A cysteine on a β-strand sat at the middle of this site, between a mostly nonpolar sheet surface and a loop near the C-terminus. The target was a GP-PDE domain-containing protein from Enterobacterales, possibly a single domain of it, and the binder was an antibody Fv. All structures and binding effects described here were computed, not measured.

Target sequence: MTTRLGCVSIHLNHKLLDAARVASLKQAGLHILVYTVNKPQRAAELLRWGVDCICTDAIDVIGPNFQP

Starting antibody: VH: QVQLQESGPGLVKPSETLSLTCTVSGGSISSSGSAWGWIRQPPGKGLEWIGSIFSSGSTTYNPSLKSRVTISVDTSKNQFSLKMNSMTAADTAVYYCARGVGPVIYSRRGELRSLFGYWGQGTLVTVSS VL: QSALTQPPSVSGAPGQRVAISCTGSSANVGIRGLVHWYQQLPRTAPKLLIYGDSKRPSGVPDRFSGSQSGTSASLVITGLQPEDEADYFCQSFDLSLFALVFGTGTKVTVL

Numbering runs sequentially along each chain. Antibody residues are marked heavy or light, and unmarked residues belong to the target.

At the start, heavy CDR3 lay along the strand containing that cysteine, Cys53. Heavy Val104 and Tyr106 made backbone hydrogen bonds with Thr56 and Ile54, while the light chain covered Ser9, His11, His31 and Leu33. Each candidate was compared with the baseline, the best design up to that point.

With heavy I105V + E111Y, the modelled interface improved, and this became the baseline. In CDR3, heavy Glu111 had rested only on Pro64, whereas tyrosine spread over Ile62, Gly63 and Pro64 and hydrogen-bonded to the Ile62 backbone. A ring plausibly suited this uncharged loop better than a carboxylate. Heavy residue 105 only grazed Cys53 and Ile54 in either form, though neither swap was tested alone.

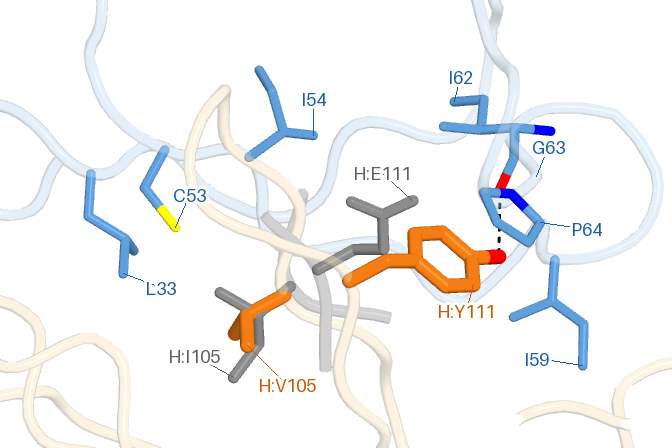
Heavy E111Y and I105V near Cys53 and Ile62 to Pro64, with old side chains gray, new ones orange and target residues blue. These views use one predicted model apiece and draw its polar contacts as dashes; some don't hold up in repeat predictions, and the text doesn't count them.

Heavy G33Y + Y106V + light F93M sent computed binding sharply down, leaving no reliable pose. Heavy Tyr106 had lain against Leu47 and Phe66 and hydrogen-bonded to the Phe66 backbone, a reach valine lacks. Light Phe93 had covered Leu33 and Cys53, and heavy Gly33 had brushed Ile59, so any of the three swaps could have contributed.

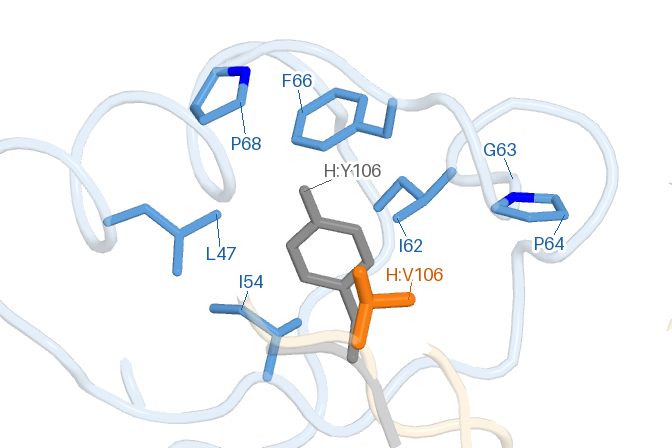
Heavy Y106V laid onto the earlier pose, with Leu47, Ile54 and Phe66.

Light S26E, in CDR1, was predicted to bind worse. Serine had skimmed Cys7 and Ser9, while the glutamate's backbone made a hydrogen bond to His11. These contacts did not explain the decline.

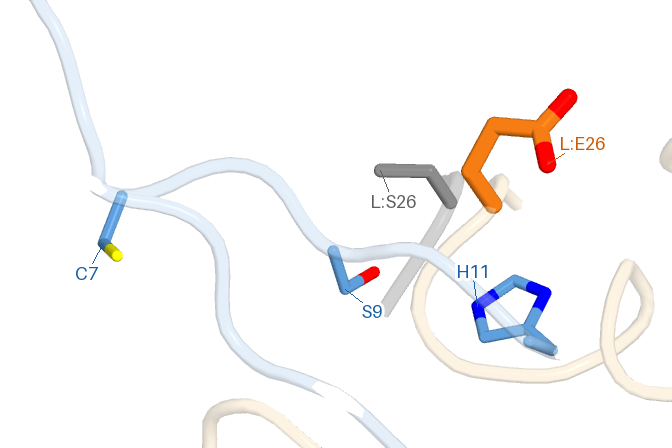
Light S26E with Cys7, Ser9 and His11.

Heavy Y111L was predicted to be neutral, so tyrosine stayed. Leucine kept Gly63 and Pro64 but gave up Ile62 and its hydrogen bond, while heavy Ser56 and Tyr106 picked up Pro64 and Ile62, respectively. Nonpolar coverage of this loop seemed to matter more than that bond.

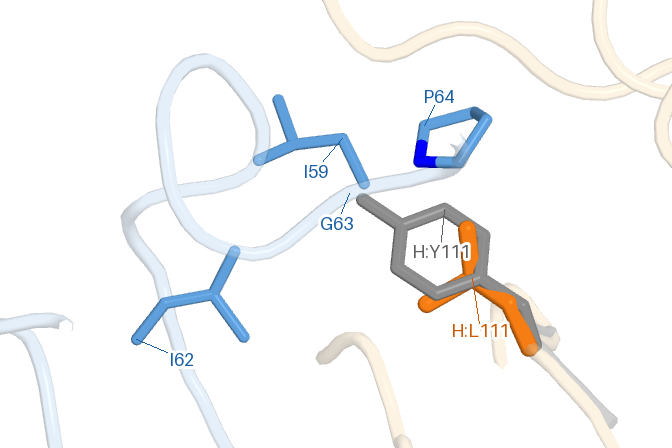
Heavy Y111L beside Ile62, Gly63 and Pro64.

Under heavy Y106N + Y111D, the modelled interface deteriorated severely, and the antibody could not be placed with confidence. Both rings that had covered the surface from Leu47 to Phe66 gave way to short polar groups, probably poor partners for its hydrophobic side chains.

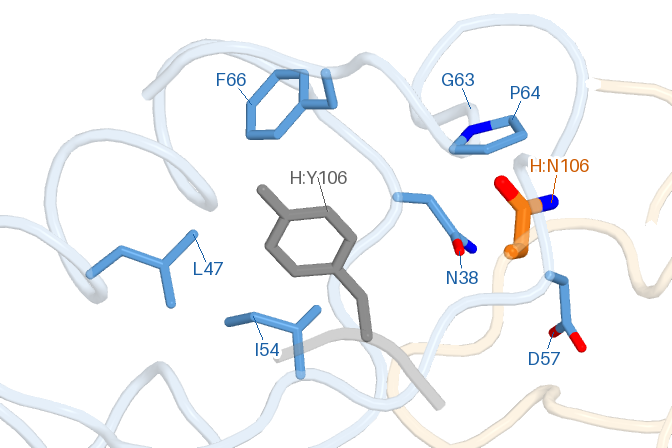
Heavy Y106N laid onto the earlier pose, with Leu47, Ile54 and Phe66.

Heavy S114T + light R32P + L34F raised computed binding, and all three were carried forward. None of the old residues had held a steady contact. In light CDR1, Pro32 now met His11, and Phe34 covered Leu33 and Cys55, while heavy Thr114 stayed off the target. Heavy Val105 also gained Cys55, although heavy Val104 lost its packing on Thr56. Wider nonpolar coverage of the sheet was a likely cause, with individual shares unknown.

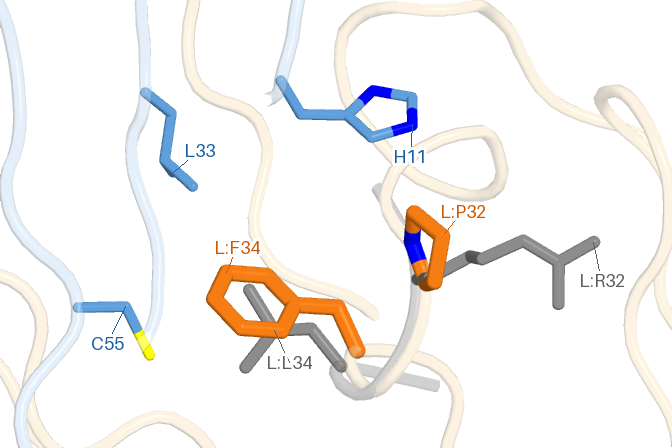
Light L34F and R32P with His11, Leu33 and Cys55.

Heavy V104R + R108F was predicted to be strongly deleterious and gave no dependable pose. Heavy Val104 had paired with the Thr56 backbone and leaned on Ile59, perhaps an awkward place for a charge. Heavy Arg108 had only just reached Leu47 and Asp52, but its removal may also have mattered.

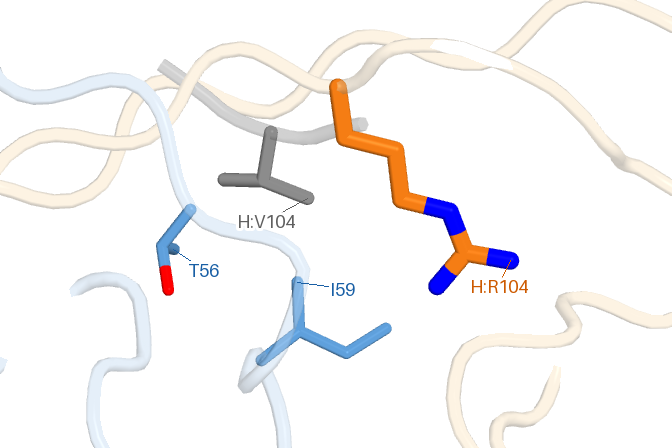
Heavy V104R with Thr56 and Ile59.

Computed binding went down with light L95Y in CDR3. Tyrosine kept the leucine's contacts with Ser9, His31, Leu33 and Cys53 and added a hydrogen bond to His31, but light Phe93 came off Leu33. The larger ring may have crowded its neighbor.

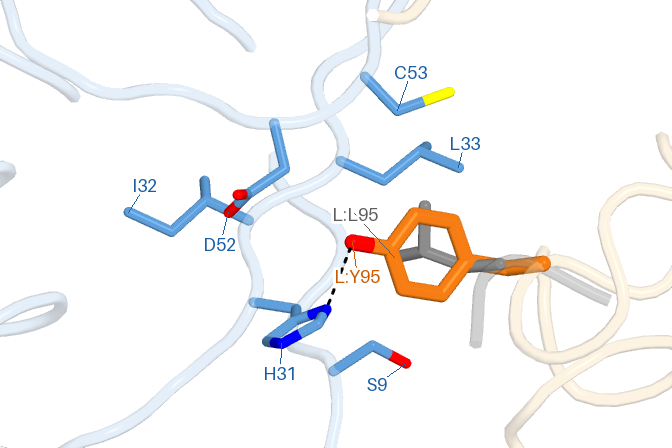
Light L95Y among Ser9, His31, Leu33 and Cys53.

The candidate with heavy Y111R + light S96D was predicted to bind far worse. Arginine hydrogen-bonded to the Pro64 and Phe66 backbones but abandoned Ile62 and Gly63. Aspartate bonded to Ser9 and His31, which serine had scarcely reached. The new bonds may not have repaid the cost of taking two charges out of water.

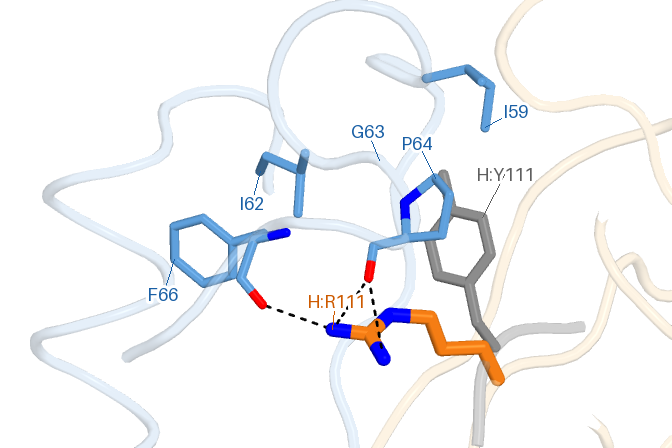
Heavy Y111R beside Ile62, Gly63, Pro64 and Phe66.

Heavy V104F + light F93Y caused the modelled interface to deteriorate badly, with no trustworthy pose. One swap enlarged the side chain against Ile59, and the other added a hydroxyl to a ring that had rested on nonpolar Leu33 and Cys53.

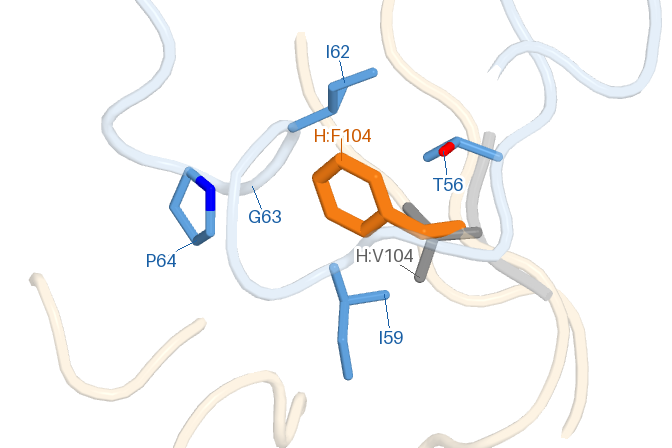
Heavy V104F with Thr56, Ile59 and Pro64.

On its own, heavy V104F was predicted to be deleterious, though less so than the pair, which suggested that light F93Y had added harm. Phenylalanine retained the Thr56 backbone bond and Ile59 contact and extended onto Thr56, Gly63 and Pro64. Heavy Tyr111, however, lost both its packing and its bond to Ile62, as if the rings competed for the loop.

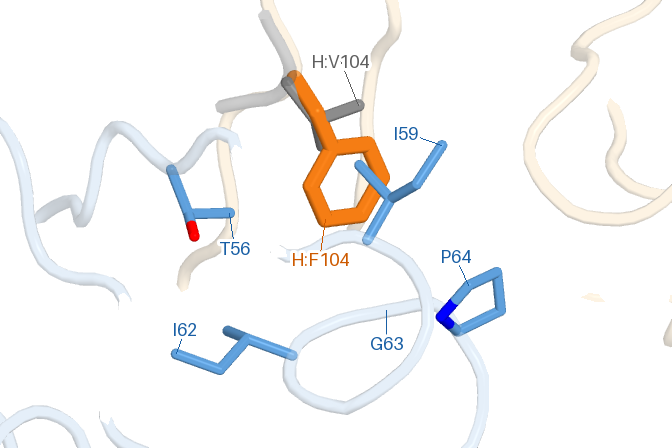
Heavy V104F with Thr56, Ile59, Ile62, Gly63 and Pro64.

Heavy V104I lowered computed binding. Isoleucine preserved the valine's contacts and added packing on Thr56, so the contacts offered no explanation.

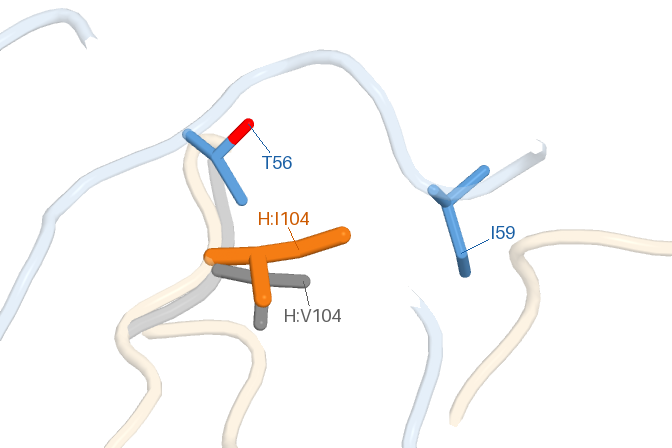
Heavy V104I between Thr56 and Ile59.

Heavy V104Y + V105I was predicted to bind better and became the baseline, restoring the original heavy Ile105. Both positions kept their partners: Thr56 and Ile59 for the tyrosine, Cys53 and Cys55 for the isoleucine. Heavy Phe54 gained Pro64 and light Phe98 gained Cys53, while light Phe34 lost Cys55 and light Phe93 lost Leu33. Unlike phenylalanine, this ring left the contacts of heavy Tyr111 intact, but the benefit could not be assigned to either swap.

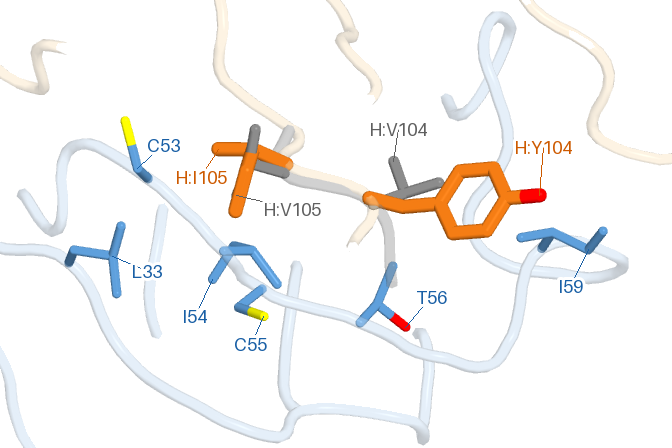
Heavy V104Y and V105I along Cys53 to Thr56, with Ile59.

With heavy S32Y + Y106L, computed binding fell steeply. The new CDR1 tyrosine reached Asp60, where serine had brushed Ile59. Leucine kept the Ile54 backbone bond and touched Ile54 and Phe66, but lost Leu47 and the bond to Phe66. Heavy Tyr104 spread onto the loop, and heavy Tyr111 lost its Ile62 bond. Hydrophobicity alone may not have been enough at heavy position 106.

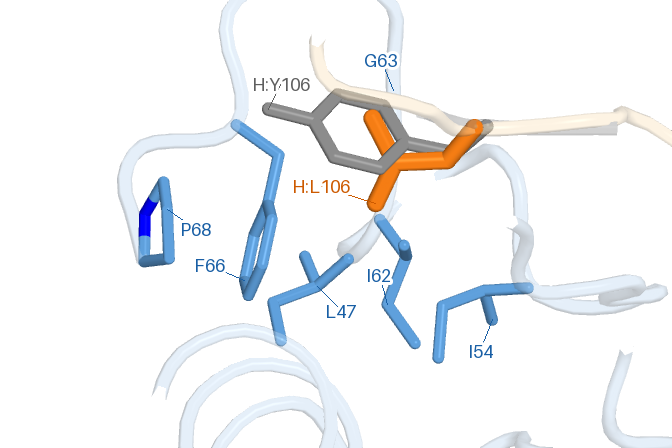
Heavy Y106L with Leu47, Ile54 and Phe66.

Heavy I105D + Y106S + light P32L was predicted to be highly deleterious, and no convincing pose emerged. The swaps put a charge where isoleucine had covered Cys53 and Cys55, removed the ring spanning Leu47 and Phe66, and replaced the proline against His11. Their effects could not be separated.

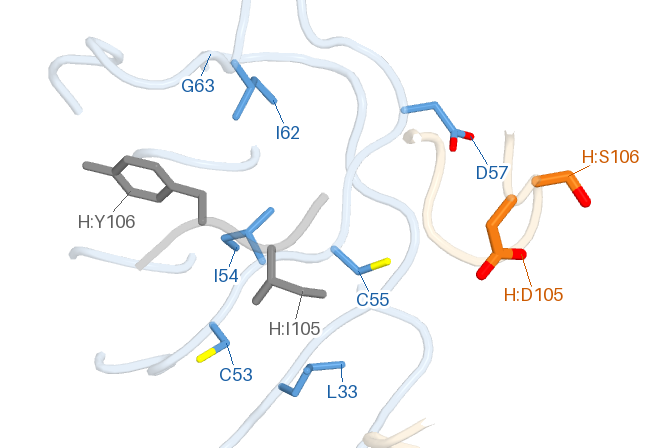
Heavy Y106S and I105D laid onto the earlier pose, with Cys53, Ile54 and Cys55.

Heavy R113H, in CDR3, was predicted to be beneficial and was kept. Neither residue held a steady contact with the target, so any effect was presumably indirect, perhaps through loop shape or charge.

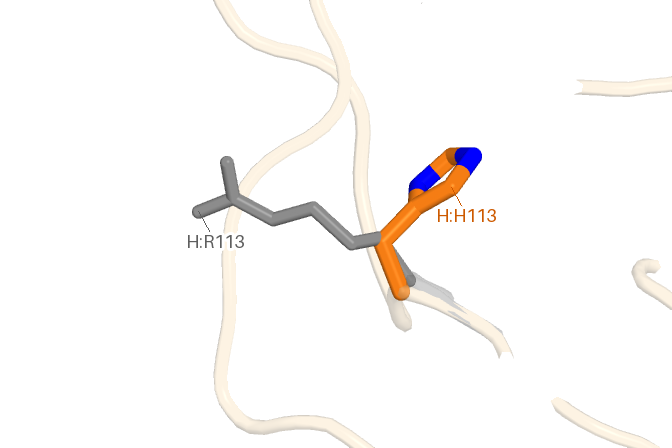
Heavy R113H, with no target residue close enough to be drawn.

That candidate was the best overall, with a confidently modelled interface and far better predicted binding than the start. It carried heavy V104Y + E111Y + R113H + S114T and light R32P + L34F.

Final antibody: VH: QVQLQESGPGLVKPSETLSLTCTVSGGSISSSGSAWGWIRQPPGKGLEWIGSIFSSGSTTYNPSLKSRVTISVDTSKNQFSLKMNSMTAADTAVYYCARGVGPYIYSRRGYLHTLFGYWGQGTLVTVSS VL: QSALTQPPSVSGAPGQRVAISCTGSSANVGIPGFVHWYQQLPRTAPKLLIYGDSKRPSGVPDRFSGSQSGTSASLVITGLQPEDEADYFCQSFDLSLFALVFGTGTKVTVL

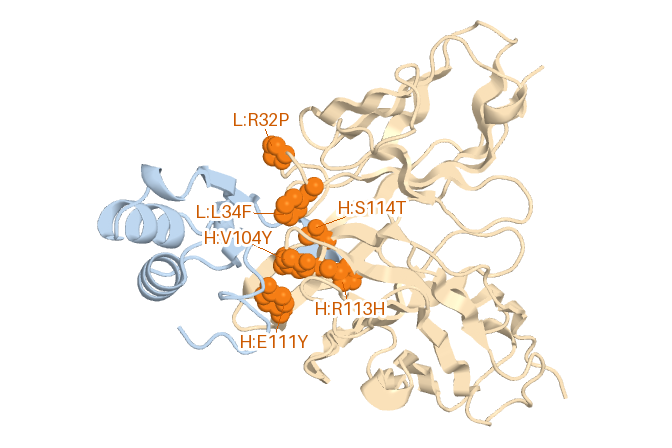
The final complex, with the target pale blue, the antibody pale orange and side chains that differ from the start as orange spheres.

The predictions favored a heavy CDR3 paired backbone to backbone with Ile54 and Thr56, with mostly nonpolar side chains around it. They favored tyrosine at heavy 106, against Leu47 and Phe66; every candidate that replaced it fared far worse, although always alongside other swaps. The Ile62 to Pro64 loop suited tyrosine or leucine at heavy 111, and Cys53 and Cys55 suited a branched hydrophobic residue at heavy 105. At heavy 104, tyrosine did well together with heavy Ile105, while phenylalanine or isoleucine alone did not.

On the light chain, the predictions favored Pro32 with Phe34 over the His11, Leu33 and Cys55 surface, and keeping Phe93 and Leu95. They disfavored new charges at the interface, smaller side chains at heavy 106, and added bulk or hydrogen bonds that came at the cost of a neighbor's packing.